Recognition of a DUF2442 protein by a minibinder

The target is a bacterial DUF2442 domain-containing protein, or one domain of it: MNHAPQIRKAEITGPFQTTIEWSTGETFVTDLRSTIGPKREGDPFVALHDPAIFAQAQSDDWGDGLSWPGGLDLGADLLYSLGRQQAGLPTREDFAAWMERNQLSLSLAAQAIGMTRRMIAYYKSGARPIPKTVWLACIGYESLQHEAA

The starting design is a 74-residue minibinder: MAERRAREATREVLEAIRASGGEILRETGRAELRRRRDEVWLFITQEIEYRMPGEEVPRSIRIRQRRRIPEDER

Backbone model:
Amino acid sequence: MNHAPQIRKAEITGPFQTTIEWSTGETFVTDLRSTIGPKREGDPFVALHDPAIFAQAQSDDWGDGLSWPGGLDLGADLLYSLGRQQAGLPTREDFAAWMERNQLSLSLAAQAIGMTRRMIAYYKSGARPIPKTVWLACIGYESLQHEAA
Amino acid sequence: MAERRAREATREVLEAIRASGGEILRETGRAELRRRRDEVWLFITQEIEYRMPGEEVPRSIRIRQRRRIPEDER
Repeated sequence: MNHAPQIRKAEITGPFQTTIEWSTGETFVTDLRSTIGPKREGDPFVALHDPAIFAQAQSDDWGDGLSWPGGLDLGADLLYSLGRQQAGLPTREDFAAWMERNQLSLSLAAQAIGMTRRMIAYYKSGARPIPKTVWLACIGYESLQHEAA
Repeated sequence: MAERRAREATREVLEAIRASGGEILRETGRAELRRRRDEVWLFITQEIEYRMPGEEVPRSIRIRQRRRIPEDER
């Protein structure tokens, strides 16, 4: 059964900044400015530019997002991918894009980097964090394709 | 009802975006039940894709409400 990353613990650790411990065992310091955007009247995110309001973020016992008063919510999938990206680690989106630009099915990707179809499906869905070694294999596949052309 | 409160919160967000000259591109909603021990919870999630004036890249916001469902309503 696939297991999506869940928030185990979240703290507000600075302006637009969270520190989140994940069900994967990872802890990421994550900047939310790109998601919140510039301060703009009428923008639904505008209230989060107030540090006192931003600090009111709560995760629940379900671990599937951060919420603010009034119902504004950022999902765990978004937060996890952003945390991975800012830590310089591959995301499921990076993996899916790699498959798409190389026209790889699950079976073809498995053959391309020497793994099972099941593991490819896990990486693409986000059920498993992508190890750096797997990502280097993806990059290596592309390098070899380039040289063979 | 949780659905009514979620719709009202969403309407307020839509009105604020439109009043500021923004454009609503897409809105979706879903409801789901989640169980924890002896509790049943209703989660109402609304997502709005929009674009503010002068911005080329669309932005997205999620509005979420959750309520425990009492046994007498199940």

The site has three parts. Target strand G71–G75 pairs with binder strand 3. Target loop R40–F45 meets binder helix 1, strands 2 and 3, and the loop between those strands. An acidic target loop presents D60, D61, W62 and D64, with W62 lying against binder strands 1 and 2.

All structures and effects on binding described here are computed, not measured. Each step mutates the baseline, the best design so far. Residues belong to the binder unless assigned to the target.

The first step is I17F+R62H. I17, in helix 1, packs against target P44, while R62, in strand 3, holds target D73 through both backbone and a salt bridge. Relative to the baseline, the pair seems to strongly disfavor complex formation. No reliable pose emerges, so crowding by the ring and loss of charge are only possible explanations.

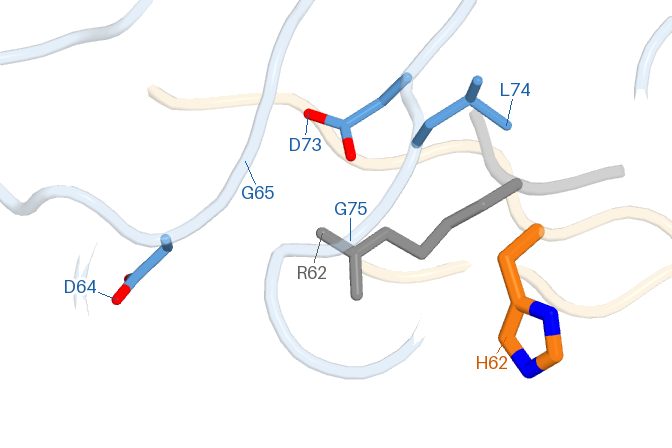
R62H near target D64, D73 and G75, with the old side chain gray, the new one orange and target residues blue. Each close-up shows one of several predicted models, with close polar atoms joined by dashes; the text counts only contacts that most of the models share.

In E47R+I63V, E47 of strand 2 has no steady partner, and I63 of strand 3 rests on target G71. The pair is expected to lower affinity sharply. R47 gains a salt bridge to target D77, but V63 loses its contact. A glycine offers no side chain to meet, so isoleucine's extra carbon may matter.

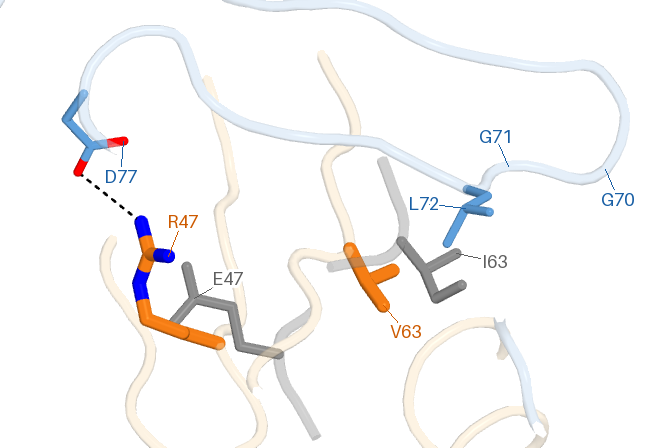
E47R and I63V with target G70, G71, L72 and D77.

R34E+M52R changes R34 of strand 1, which lies on target W62 and pairs with target D64, and loop residue M52, which packs against target R40. The variant is predicted to bind far less strongly than the baseline. Its pose is uncertain, though each mutation could place a charge beside a like one.

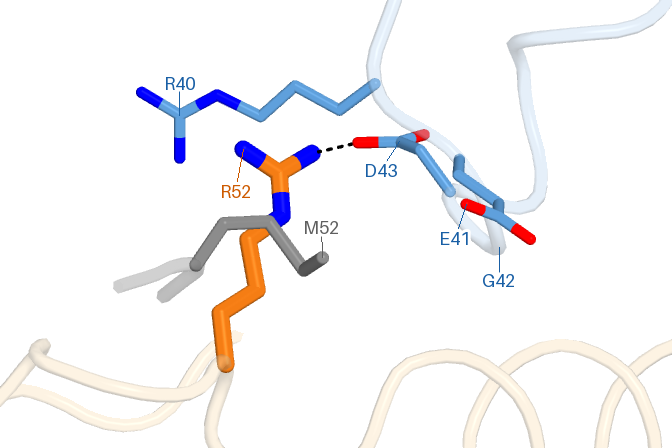
M52R with target R40, E41, G42 and D43.

I17F+R62K returns to the contacts with target P44 and D73. After these mutations, the binder is expected to bind much more loosely, again without a dependable pose. Keeping the charge at 62 is no rescue, which casts suspicion on the shared F17 without isolating it.

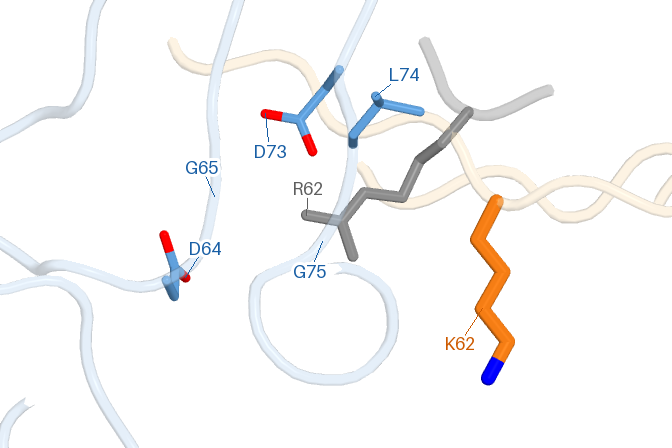
R62K, laid onto the earlier design's pose, near target D64, D73 and G75.

E55L+I63V replaces a loop glutamate that pairs with target R40 but sits near target D43, along with the isoleucine on target G71. Introducing the pair lowers predicted affinity. L55 settles against target P38, V63 only grazes the glycine, and M52 leaves the arginine. Thinner packing and the lost salt bridge may both contribute.

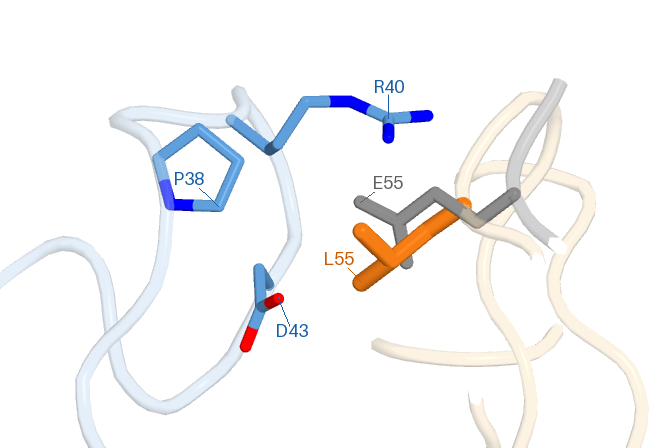
E55L with target P38, R40 and D43.

I63V+Q65R alters two strand 3 residues, I63 on target G71 and Q65, which brushes target G70 and G71. The pair seems to weigh heavily against complex formation. V63 keeps its contact this time and R65 finds no steady partner, so the contacts explain little. Still, all three V63 variants fare poorly.

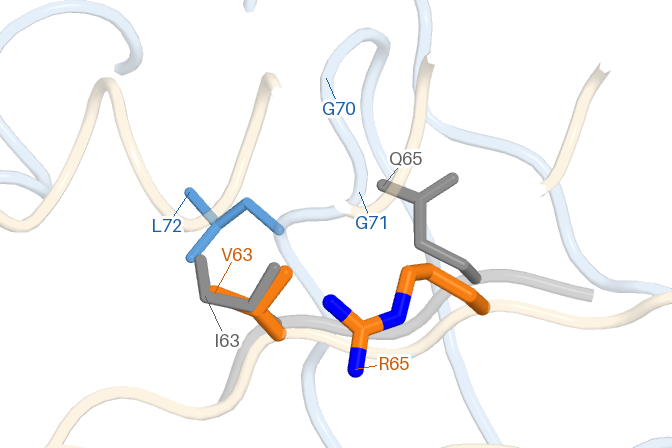
I63V and Q65R with target G70, G71 and L72.

In Y50F+I61L, Y50 of strand 2 hydrogen-bonds to target D43 and touches target P44, while I61 of strand 3 packs against target P44, F45 and L72. The pair is expected to raise affinity and becomes the baseline. F50 gives up the hydrogen bond but reaches target F45, and L61 keeps all three partners. R62 and Q65 gain hydrogen bonds to the backbone of target D64 and G70, respectively, although V13 leaves target P44 and E55 leaves target R40. A better-fitting nonpolar cluster plausibly outweighs those losses.

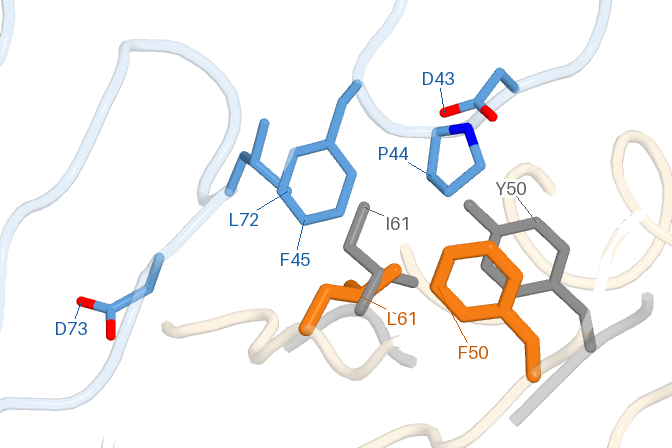
Y50F and I61L with target D43, P44, F45 and L72.

R36A+F43M changes two residues on target W62: R36 of strand 1, which also forms a salt bridge with target D61, and F43 of strand 2. This variant is predicted to bind more strongly, and both mutations join the baseline. A36 and M43 still pack on the tryptophan, R37 takes over the salt bridge, and the backbone of R35 hydrogen-bonds to target W62. Smaller or more flexible side chains may let this loop seat better.

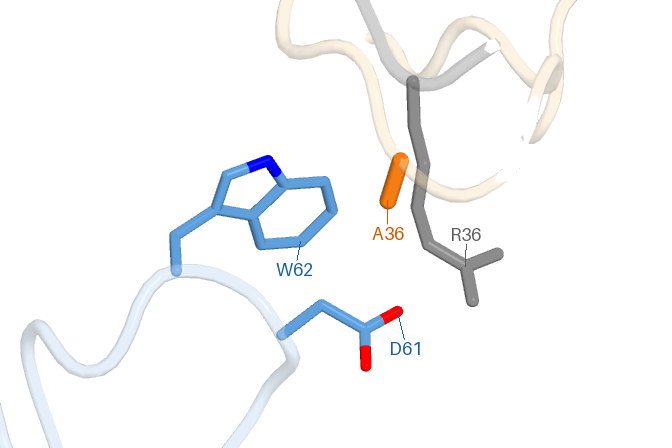
R36A with target D61 and W62.

M52S+L61H replaces the methionine on target R40 and the leucine against target P44, F45 and L72. The binder is then expected to bind far more loosely. S52 scarcely reaches the target, H61 loses the proline, and S20 loses its hydrogen bond to the backbone of target E41. Polar residues seem poor substitutes in these packing roles.

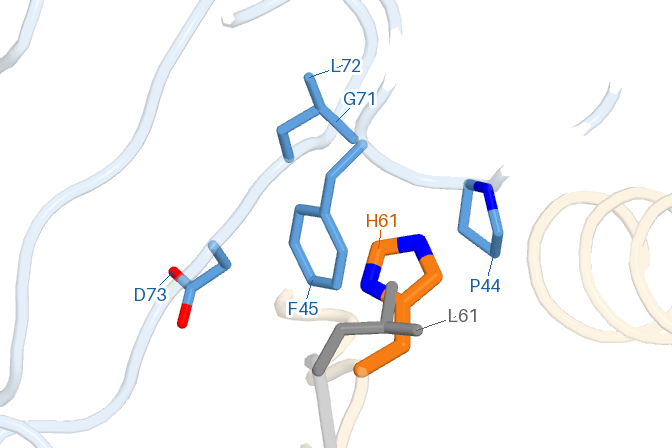
L61H with target P44, F45 and L72.

R34W+Q65T changes the arginine on target W62 and D64 and the glutamine bonded to target G70. Predicted affinity falls steeply. W34 touches both of the arginine's partners but cannot form a salt bridge, and T65 appears too short to reach. R62 picks up a salt bridge to target D64, apparently without compensating.

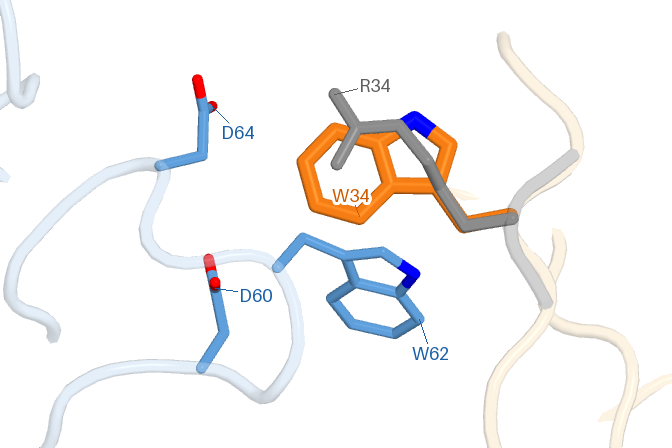
R34W with target D60, W62 and D64.

In S20N+R64H, S20 of helix 1 bonds to the backbone of target E41. R64 of strand 3 pairs with the backbone of target G71, packs on target D73 and bridges target D60 and D64. Complex formation seems greatly disfavored. N20 keeps only packing contacts, and H64 retains the strand pairing but neither salt bridge. A short, mostly neutral histidine probably serves these acids poorly.

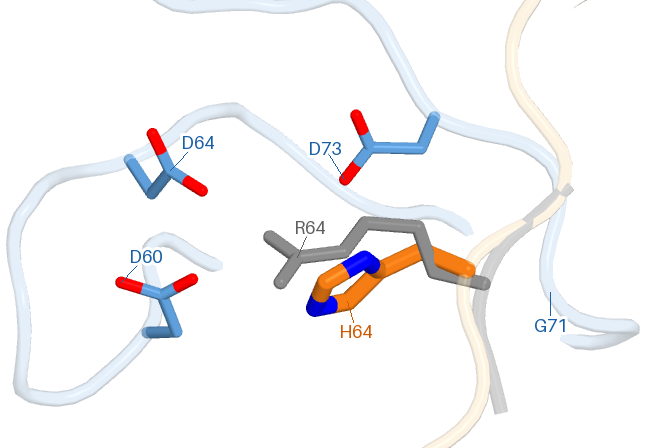
R64H with target D60, D64, G71 and D73.

R34W+R64H replaces both arginines that pair with target D64. The combination is expected to cut affinity severely. W34 stays on target W62, but H64 loses even its backbone pairing. The acidic loop is presumably left short of positive partners.

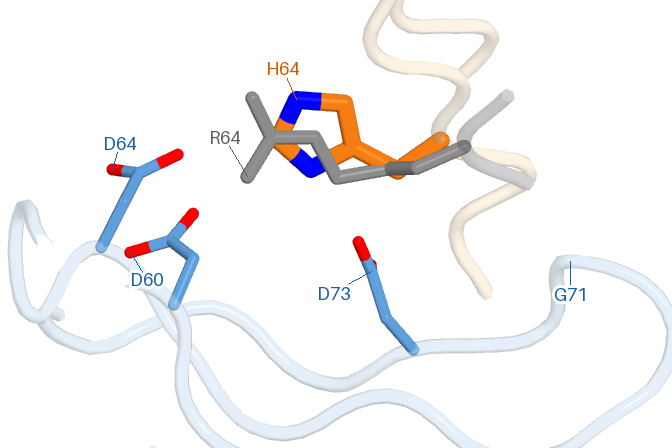
R64H with target D60, D64, G71 and D73.

R62K+R64K exchanges the strand 3 arginines that bridge target D73, D60 and D64. The variant is predicted to bind less strongly than the baseline. Strand pairing survives and K64 bridges target D73, but the three original salt bridges vanish. Charge alone seems insufficient, perhaps because arginine's guanidinium group offers more reach and more hydrogen-bond donors.

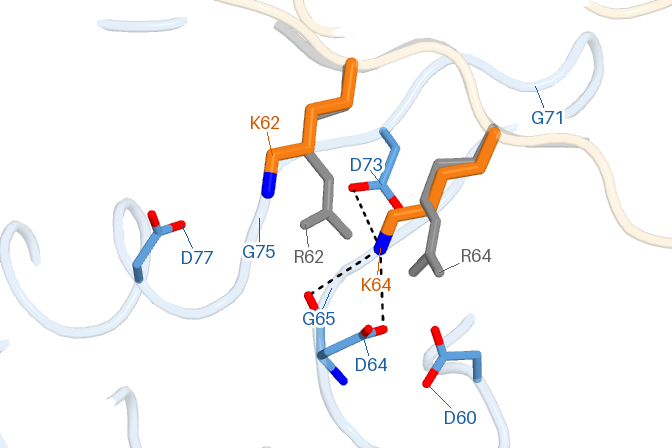
R62K and R64K with target D60, D64, G71 and D73.

A36V+R66F changes the alanine against target D61 and W62 and a strand 3 arginine that only skims target D60 and W62. Afterward, the binder is predicted to bind more loosely. V36 keeps both contacts and F66 packs on the tryptophan, but M43 loses it and R37 loses its salt bridge. Added bulk may unsettle the loop.

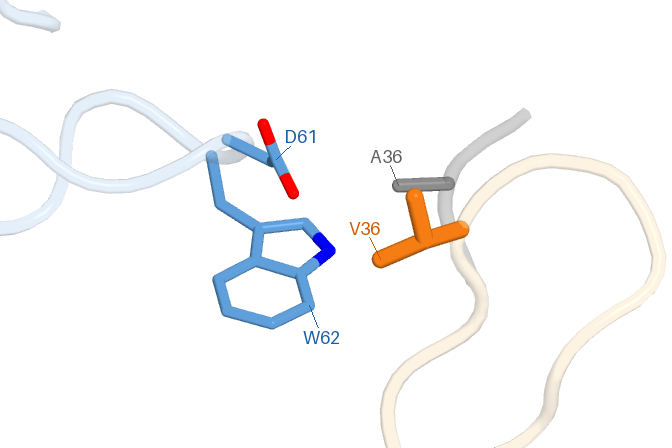
A36V with target D61 and W62.

A16E+M52R alters A16 of helix 1, which rests on target G42, and the methionine on target R40. Introducing them greatly lowers predicted affinity. E16 stays on the glycine, while R52 bridges target D43 and bonds to the backbone of target T35 and I36. However, S20 and P53 lose their hydrogen bonds to target E41 and R40, suggesting that the new contacts cost the loop its fit.

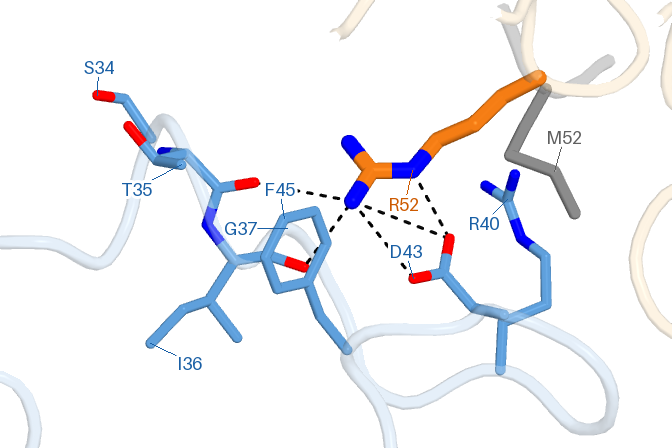
M52R with target T35, I36, R40 and D43.

In E55Q+R62T, E55 sits near the like charge of target D43, and R62 contacts target D64, D73 and G75. The pair seems to strongly disfavor the complex. Q55 removes the repulsion and touches target P38, but T62 keeps only backbone pairing and packing with target D73. Losing the arginine's side-chain bonds may outweigh that relief.

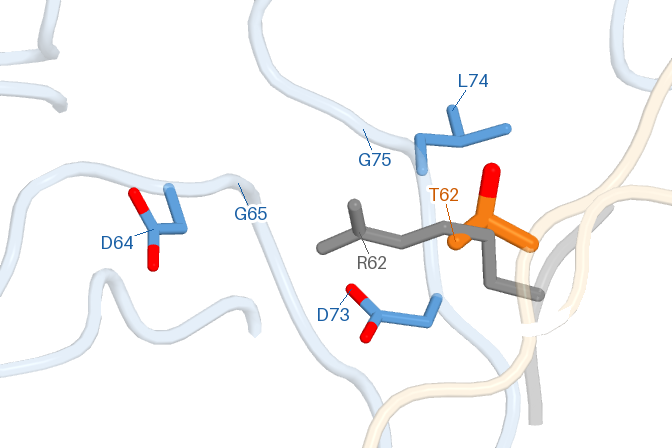
R62T with target D64, D73 and G75.

R35V+A36F changes strand 1, where the backbone of R35 bonds to target W62 and A36 touches target D61 and W62. Affinity is expected to drop. F36 keeps the packing, but the backbone bond and the R37 salt bridge disappear. As with valine, a larger residue at 36 may displace the loop.

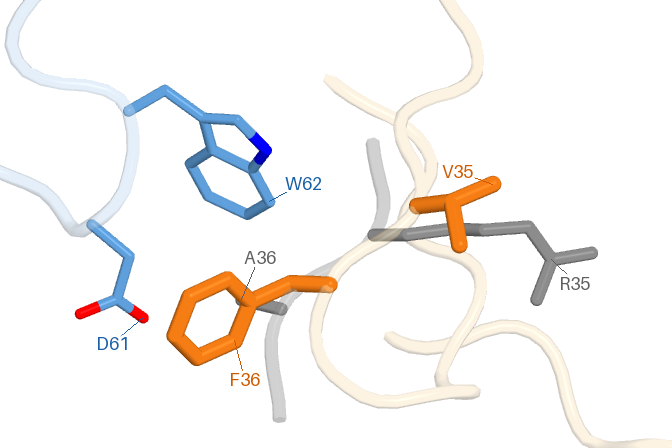
R35V and A36F with target D61 and W62.

R34L+S60L replaces the arginine on target W62 and D64 and a strand 3 serine at the fringe of target T35, F45, L74 and L78. The variant is predicted to bind less strongly. L34 covers the tryptophan without a salt bridge, and L60 remains marginal, so charge pairing appears to be lost for little new packing.

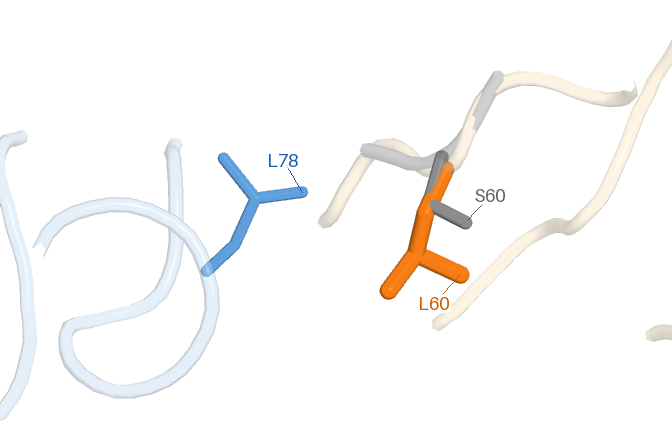
S60L with target L78.

R34E+M52D puts acids in place of the arginine paired with target D64 and the methionine on target R40. The binder is expected to bind much more loosely, and no trustworthy pose forms. D52 could in principle attract the target's arginine, but both new acids may be repelled by nearby target aspartates.

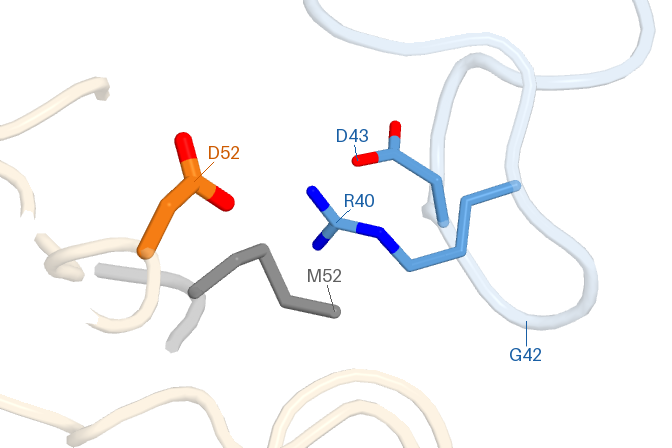
M52D with target R40, G42 and D43.

The best design carries R36A+F43M+Y50F+I61L, has a confidently modelled interface and is predicted to bind far better than the start: MAERRAREATREVLEAIRASGGEILRETGRAELRRARDEVWLMITQEIEFRMPGEEVPRSLRIRQRRRIPEDER

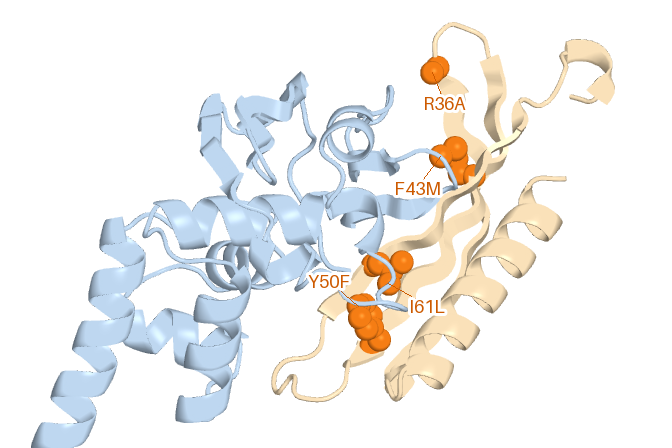
The final complex, with the target pale blue, the binder pale orange and side chains that differ from the start as orange spheres.

Because every mutation comes paired, preferences at single positions remain inferences. The predictions favor a binder strand paired with target G71 and D73, with arginines at 34, 62 and 64 serving target D60, D64 and D73. R37 and R59, neither of them varied, bridge target D61 and D43. Around target P44, F45 and L72, the favored side chains are nonpolar: I17, F50 and L61, with I63 alongside. Target W62 appears best accommodated by a small A36 and flexible M43 beside W41, and target R40 by M52. Short A16 and S20 suit the turn at target E41 and G42, while Q65 reaches target G70.

The predictions argue against replacing the arginines at 34, 62 and 64, even with lysine at the latter two, and against bulk at 17 or 36, valine at 63, and polar or charged residues at 52 or 61. A new salt bridge seems to be worth little when it comes at the expense of existing packing and backbone bonds.